Minibinder substitutions against the glutaredoxin domain of Drosophila CG31559

The binder covered a patch of loops and helices on the glutaredoxin domain of CG31559, a glutaredoxin domain-containing cysteine-rich protein from Drosophila melanogaster. On this surface, hydrophobic side chains lay alongside polar ones and exposed backbone groups. All structures, and every verdict on whether binding rose, fell or held, came from computation rather than measurement.

Target sequence: NAKNFKEKDLGKVVLYTTSMGIIRETYTKCANVKQILRTLLVKFEERDVFMSVEYQAEMRQRMQSGQVRVPQLYVEGQHIGDAETVERMNESGELRQLLKPYKSMA

Starting binder, 66 residues: PPYDEEKVEELSEEAVEAFRALLEDEDSTFDDILEVNNKYIDEMQKVSGLSIAEGVSLIEYRHFSQ

In the starting model, binder helix 2 made most of the contacts. Its F30, I33, L34 and N37 gathered around target F50, its N38 hydrogen-bonded to target Q56, and its I41 and Q45 lay against target M51. From helix 1, F19 touched target I22. This design was the first lead, and each mutant was built from the current lead and compared with it.

Benchmarked against the starting design, the N37L, Q45M and E60W mutant ranked lower for predicted binding. N37 and Q45 had hydrogen-bonded to the backbone of target F50 and M51, respectively, and E60 on helix 3 had formed a salt bridge with target R24. Losing these polar groups together may have been costly, but the mutant could not be placed reliably.

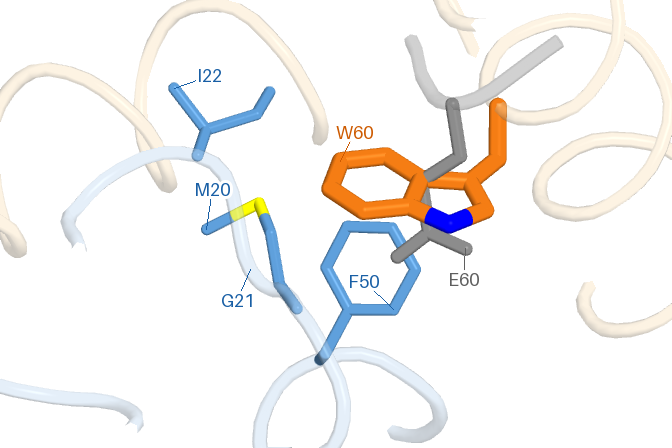
E60W near target M20, G21, I22 and F50, with the old binder overlaid on the new pose, the old side chain gray, the new one orange and target residues blue. Dashes in these pictures mark polar contacts in a single prediction; the text follows the consensus of the predictions, so the two can differ.

With the current lead as the baseline, D31M with L50V lowered the computed affinity. D31 on helix 2 had rested against target Q67, while the binder's loop residue L50 had no lasting contact. Methionine may have suited that polar neighbor poorly, although the model settled on no pose that could show it.

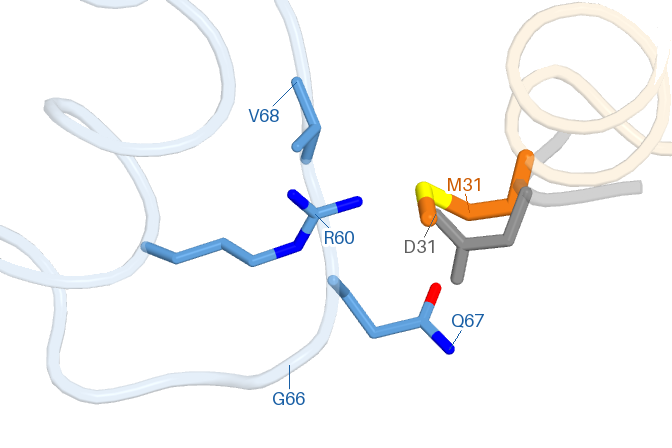
D31M beside target R60, G66, Q67 and V68.

Our model estimated that L34F with S48W diminished binding. L34 had fitted among target F50, Q56 and V68, and S48, in the loop after helix 2, had touched target M51. Both replacements were bulkier, so crowding was plausible, but their placement was uncertain.

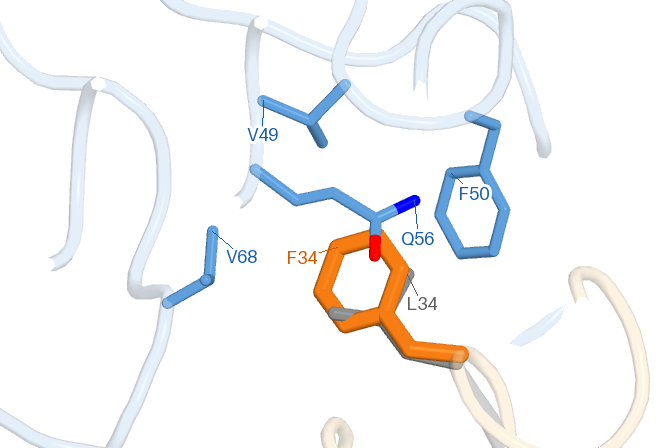
L34F among target V49, F50, Q56 and V68.

The I33F, L34S and L50H mutant was flagged in the prediction as probably looser than the current lead. It put a ring where I33 had met target I23 and F50, and removed most of the hydrophobic side chain at binder position 34. Either could have disturbed the packing around target F50, though no dependable complex emerged.

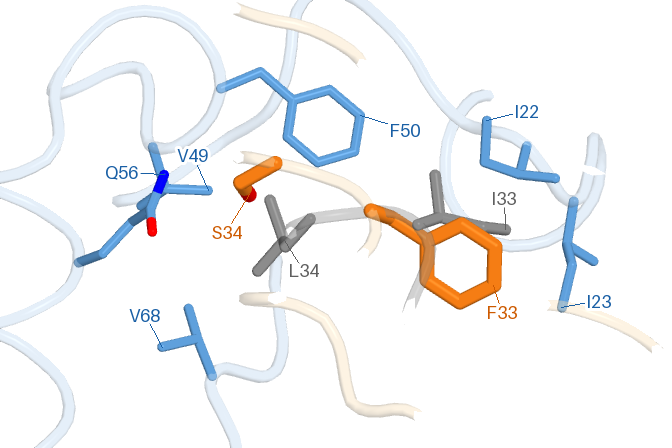
L34S and I33F with target I22, I23, V49, F50, Q56 and V68.

I41V with I59L was about neutral for predicted binding. The shorter V41 lost its hold on target M51, and position 59 on helix 3 gave up a marginal contact with target I22. The binder shifted, bringing R62 against target M20 and letting F64 and Q66 hydrogen-bond to the backbone of target I22, which may have offset the losses. Neither substitution was kept.

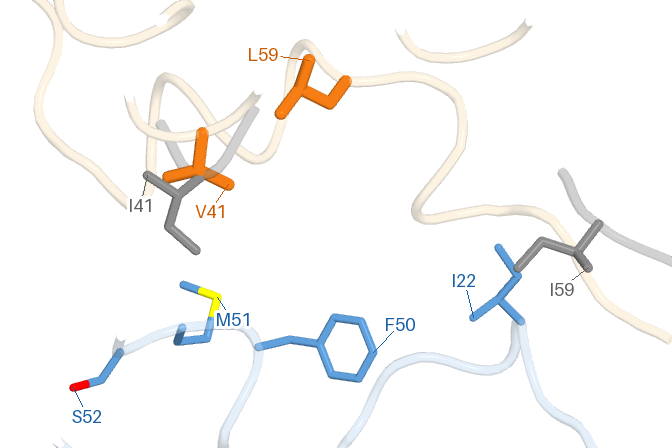
I41V and I59L with target I22, F50, M51 and S52.

Against the current lead, the F30Y and S51M mutant ranked lower for modelled binding. F30 had nestled among target I23, T26, F50, V68 and V70, whereas the binder's loop residue S51 had no stable partner. A hydroxyl may have been unwelcome in that largely nonpolar pocket, but the pose was too uncertain to tell.

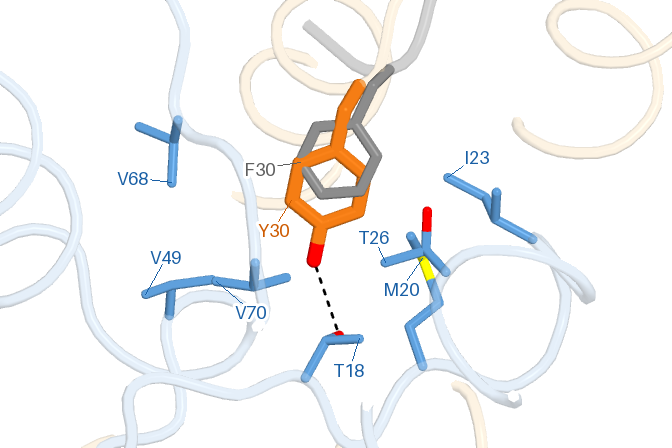
F30Y among target T18, M20, I23, T26, V49, V68 and V70.

Together, L34I, I52T and E60G kept the expected affinity near baseline. I34 still met target F50 and Q56 but no longer V68. On helix 3, T52 left target Y27 to graze target M51, S52 and V53, and glycine removed the salt bridge to target R24. In the shifted pose, F19 lost target I22 while Q66 gained a backbone hydrogen bond to target R24. The contacts did not readily explain the even result, and the lead stood.

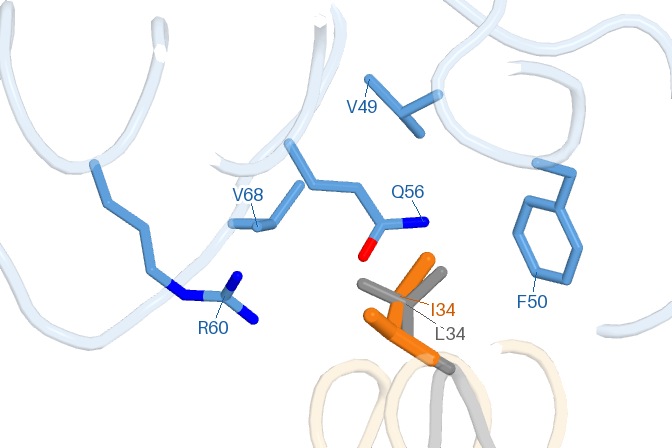
L34I beside target V49, F50, Q56, R60 and V68.

The model estimated that I41V with Q45K weakened binding. Both original residues had leaned on target M51, with Q45 also bonding to its backbone. The pair may have loosened this end of helix 2, though no trustworthy pose was available to confirm that.

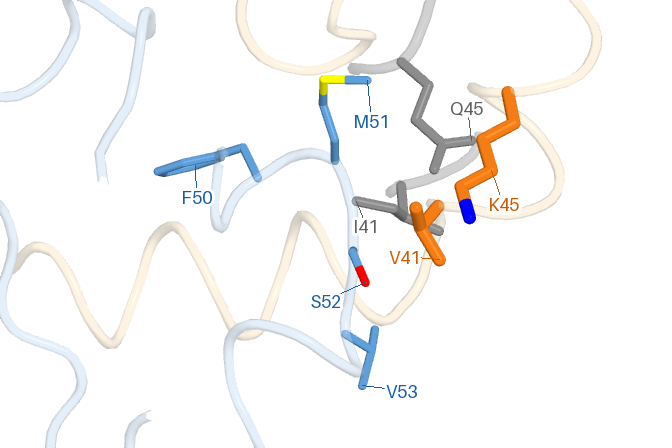
I41V and Q45K near target F50, M51, S52 and V53.

N37M with I52V was flagged as far tighter in the prediction, and became the current lead. M37 gave up the hydrogen bond to target F50 but kept touching it and reached target M20, while V52 moved from target Y27 to M51. As the binder resettled, V56 and E60 met target M20, and E60 hydrogen-bonded to the backbone of target G21. This fuller engagement of helix 3 probably contributed, but neither substitution could be credited alone.

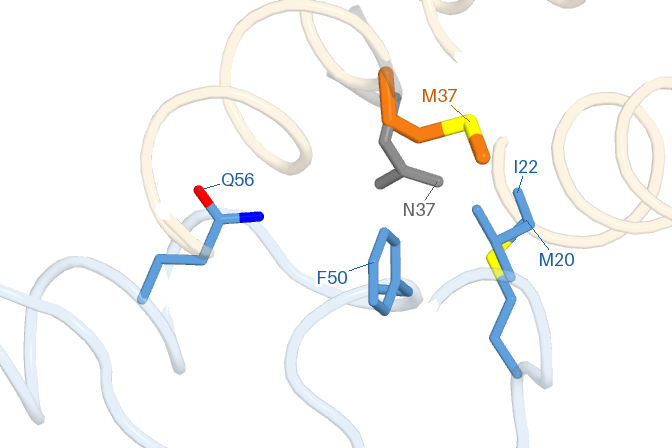
N37M with target M20, I22, F50 and Q56.

E24A with V52T was roughly neutral for computed binding and was not adopted. Position 24 on helix 1 had no persistent contact either way. Threonine, similar in shape to valine, preserved the contact with target M51, and binder L23 picked up target I22.

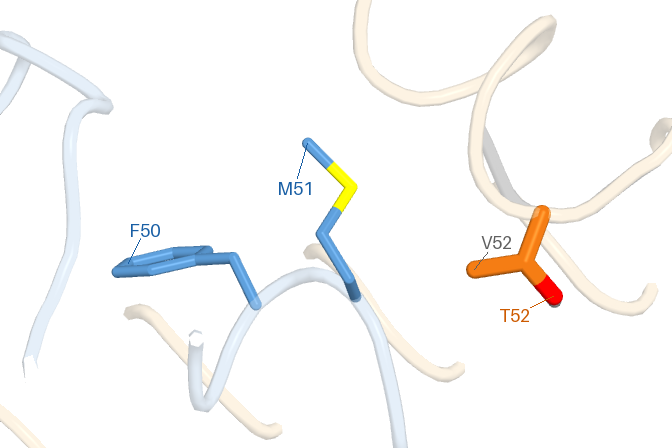
V52T beside target F50 and M51.

Benchmarked against the current lead, the A18K and F30M mutant ranked slightly higher for predicted binding, and both substitutions were carried forward. Position 18 on helix 1 stayed out of the interface. M30 retained target I23, F50 and V70 but dropped V49 and V68. Flexible methionine may have fitted more comfortably, though the contacts did not account for the small gain.

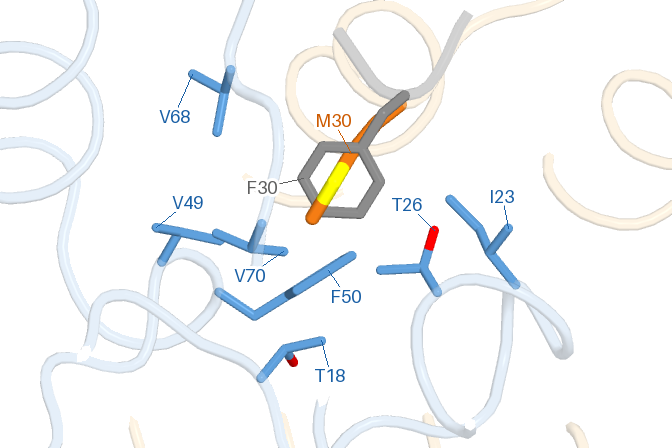
F30M among target T18, I23, T26, V49, F50, V68 and V70.

Relative to that lead, I33F, L34V and M37K sharply lowered the modelled affinity. All three original side chains had touched target F50, with M37 also covering target M20. Enlarging one, shortening another and charging the third probably disrupted this hydrophobic cluster, and the model found no convincing arrangement.

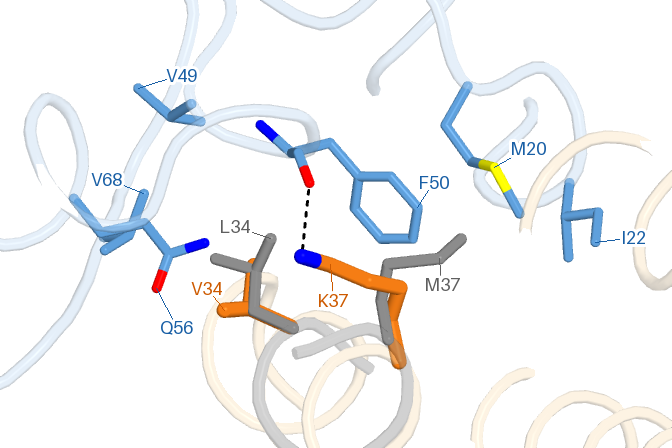
L34V and M37K with target M20, I22, V49, F50, Q56 and V68.

Our model estimated that N38T with F64T greatly diminished binding. N38 had hydrogen-bonded to target Q56, and F64 on helix 3 had covered target G21. Threonine has neither the reach of the amide nor the breadth of the ring, but without a reliable structure the cause remained open.

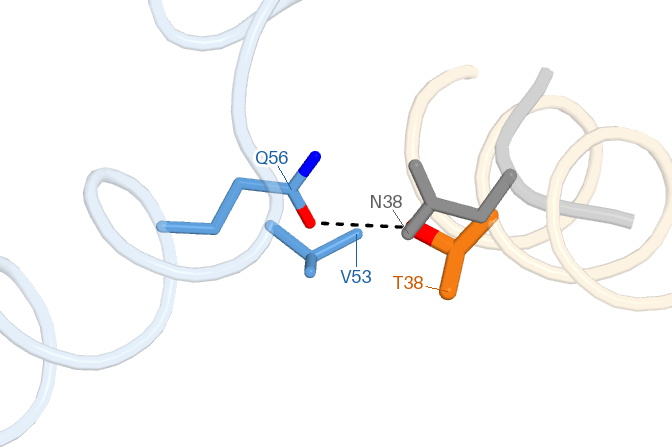
N38T near target V53 and Q56.

D31S with F64Q was predicted to be practically indistinguishable from the current lead, which stayed in place. S31 lost the salt bridge that D31 by then made with target R60, but kept a hydrogen bond to the backbone of target V68. Both S31 and the binder's loop residue T29 gained hydrogen bonds to target Q67, while Q64 let go of target G21. Gains and losses may have cancelled.

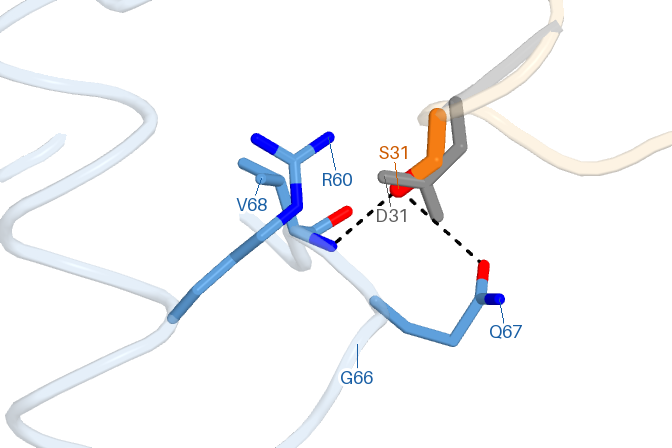
D31S beside target R60, G66, Q67 and V68.

The combination of Q45K, V52T and H63F was favorable for predicted binding and became the current lead. Position 45 no longer had a regular target contact, and T52 stayed on target M51. On helix 3, F63 replaced histidine against target I22 and F64 joined it there, although V56 lost target M20. Since V52T had appeared in a neutral mutant, more hydrophobic cover for target I22 was a plausible but unisolated cause.

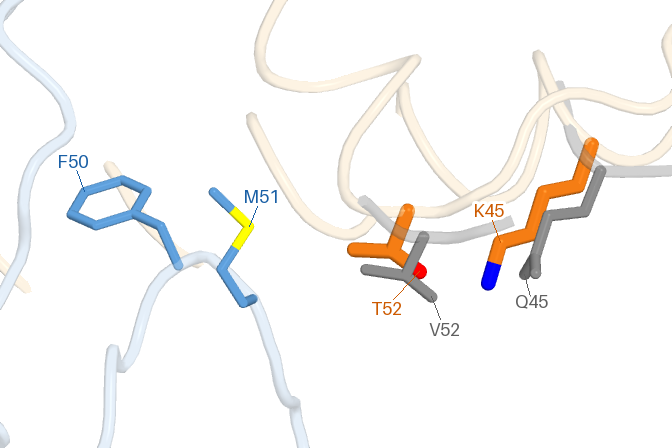
V52T and Q45K with target F50 and M51.

Compared with the new lead, the L23W, T52Y and F64S mutant ranked far lower for computed binding. W23 on helix 1 spread from target I22 to G21 and R24 as well, and Y52 added target V53 and a hydrogen bond to target Q56. S64, however, lost target G21 and I22. Despite some new contacts along helix 2, its M30, L34 and M37 lost target I23, V49 and F50, respectively. The large rings may have pried the central packing apart.

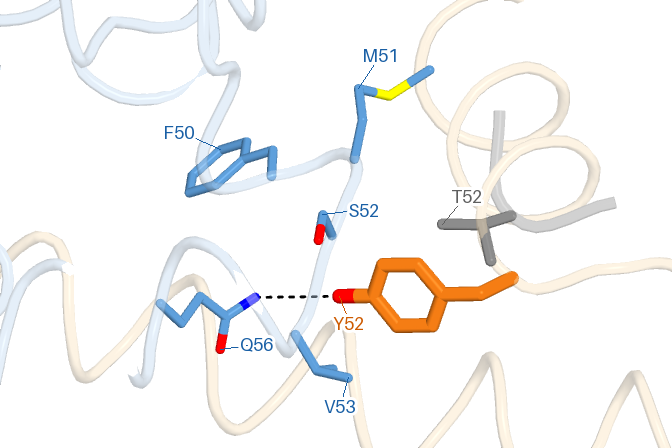
T52Y among target F50, M51, S52, V53 and Q56.

With the current lead as the baseline, D31Y, E60M and F63I steeply reduced the expected affinity. D31 had engaged target R60 and the backbone of target V68, E60 had bonded to the backbone of target G21, and F63 had covered target I22. Removing both carboxylates and a ring may have weakened separate anchors at once, though the new contacts could not be established.

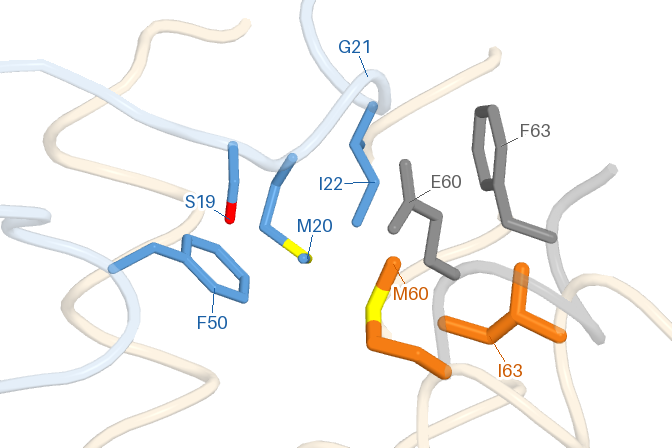
E60M and F63I near target S19, M20, G21, I22 and F50.

The model estimated that D31Q, T52R and A53F left binding about unchanged, and they were not retained. Q31 touched target Q67 but lacked aspartate's salt bridge and hydrogen bond. R52 bonded to the backbone of target F50, and both it and neighboring F53 lay on target M51. Among other rearrangements, T29 gained target Q67 and F64 lost target I22, suggesting an even trade.

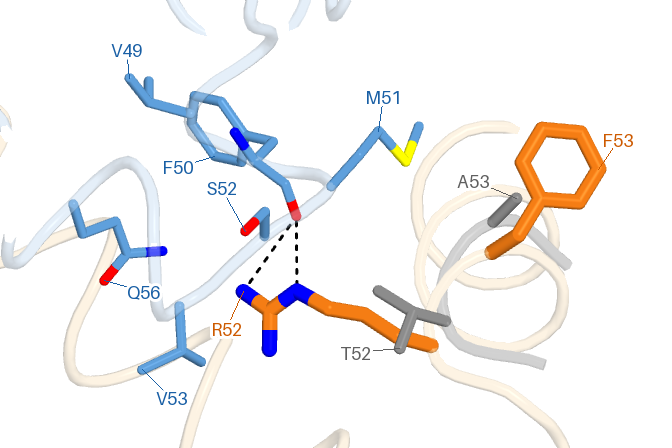
T52R and A53F with target V49, F50, M51, S52, V53 and Q56.

The D31S, M37N and R62E mutant was flagged by the model as probably tighter than the current lead, and replaced it. S31 again traded the salt bridge for a hydrogen bond to target Q67, joined by T29, while holding the backbone of target V68. The restored N37 regained its bond to the backbone of target F50, and position 62 on helix 3 remained without a stable partner. M30 exchanged target I23 and V68 for V70, and L23 left target I22. The added hydrogen bonds may have outweighed the losses, although D31S had earlier been part of a neutral pair.

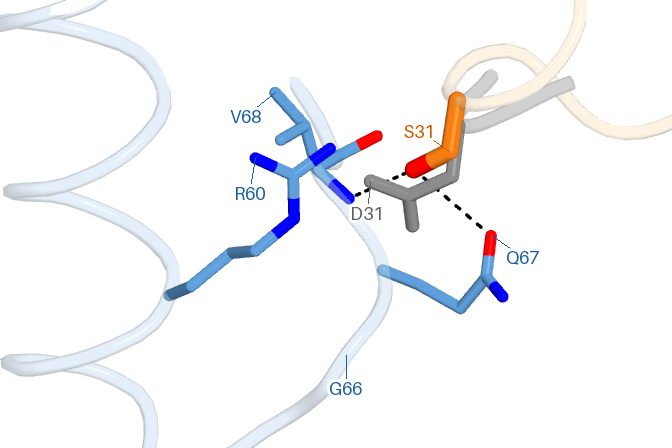
D31S with target R60, G66, Q67 and V68.

That mutant was the best design overall, ranking far above the start for predicted binding, with a confidently modelled interface. It carried A18K, F30M, D31S, Q45K, I52T, R62E and H63F.

Final binder: PPYDEEKVEELSEEAVEKFRALLEDEDSTMSDILEVNNKYIDEMKKVSGLSTAEGVSLIEYEFFSQ

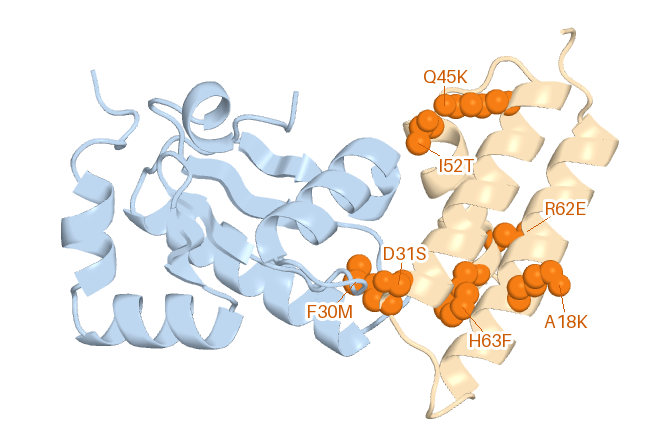
The whole final complex, with the target pale blue, the binder pale orange and side chains that differ from the start as orange spheres.

Overall, the predictions favored a hydrophobic core around target F50, supplied by M30, I33 and L34 on binder helix 2. Around it they favored compact polar side chains: T29 and S31 for target Q67, S31 also for the backbone of target V68, N37 for the backbone of target F50, and N38 for target Q56. Aspartate at 31 and methionine at 37 also served in leads. On helix 3, the preferred arrangement put valine or threonine at 52 against target M51, V56 and E60 against target M20, and E60's carboxylate at the backbone of target G21. F63 and F64, with F19 from helix 1, covered target I22.

Because substitutions always came in groups, the warnings were tentative. The predictions disfavored mutants with tyrosine at binder position 30, large hydrophobic residues at 31, phenylalanine at 33, an aromatic or smaller residue at 34, leucine or lysine at 37, or threonine at 38. They also disfavored bulky rings at 23 and 52 together, where new contacts at the edge came with lost packing around target F50.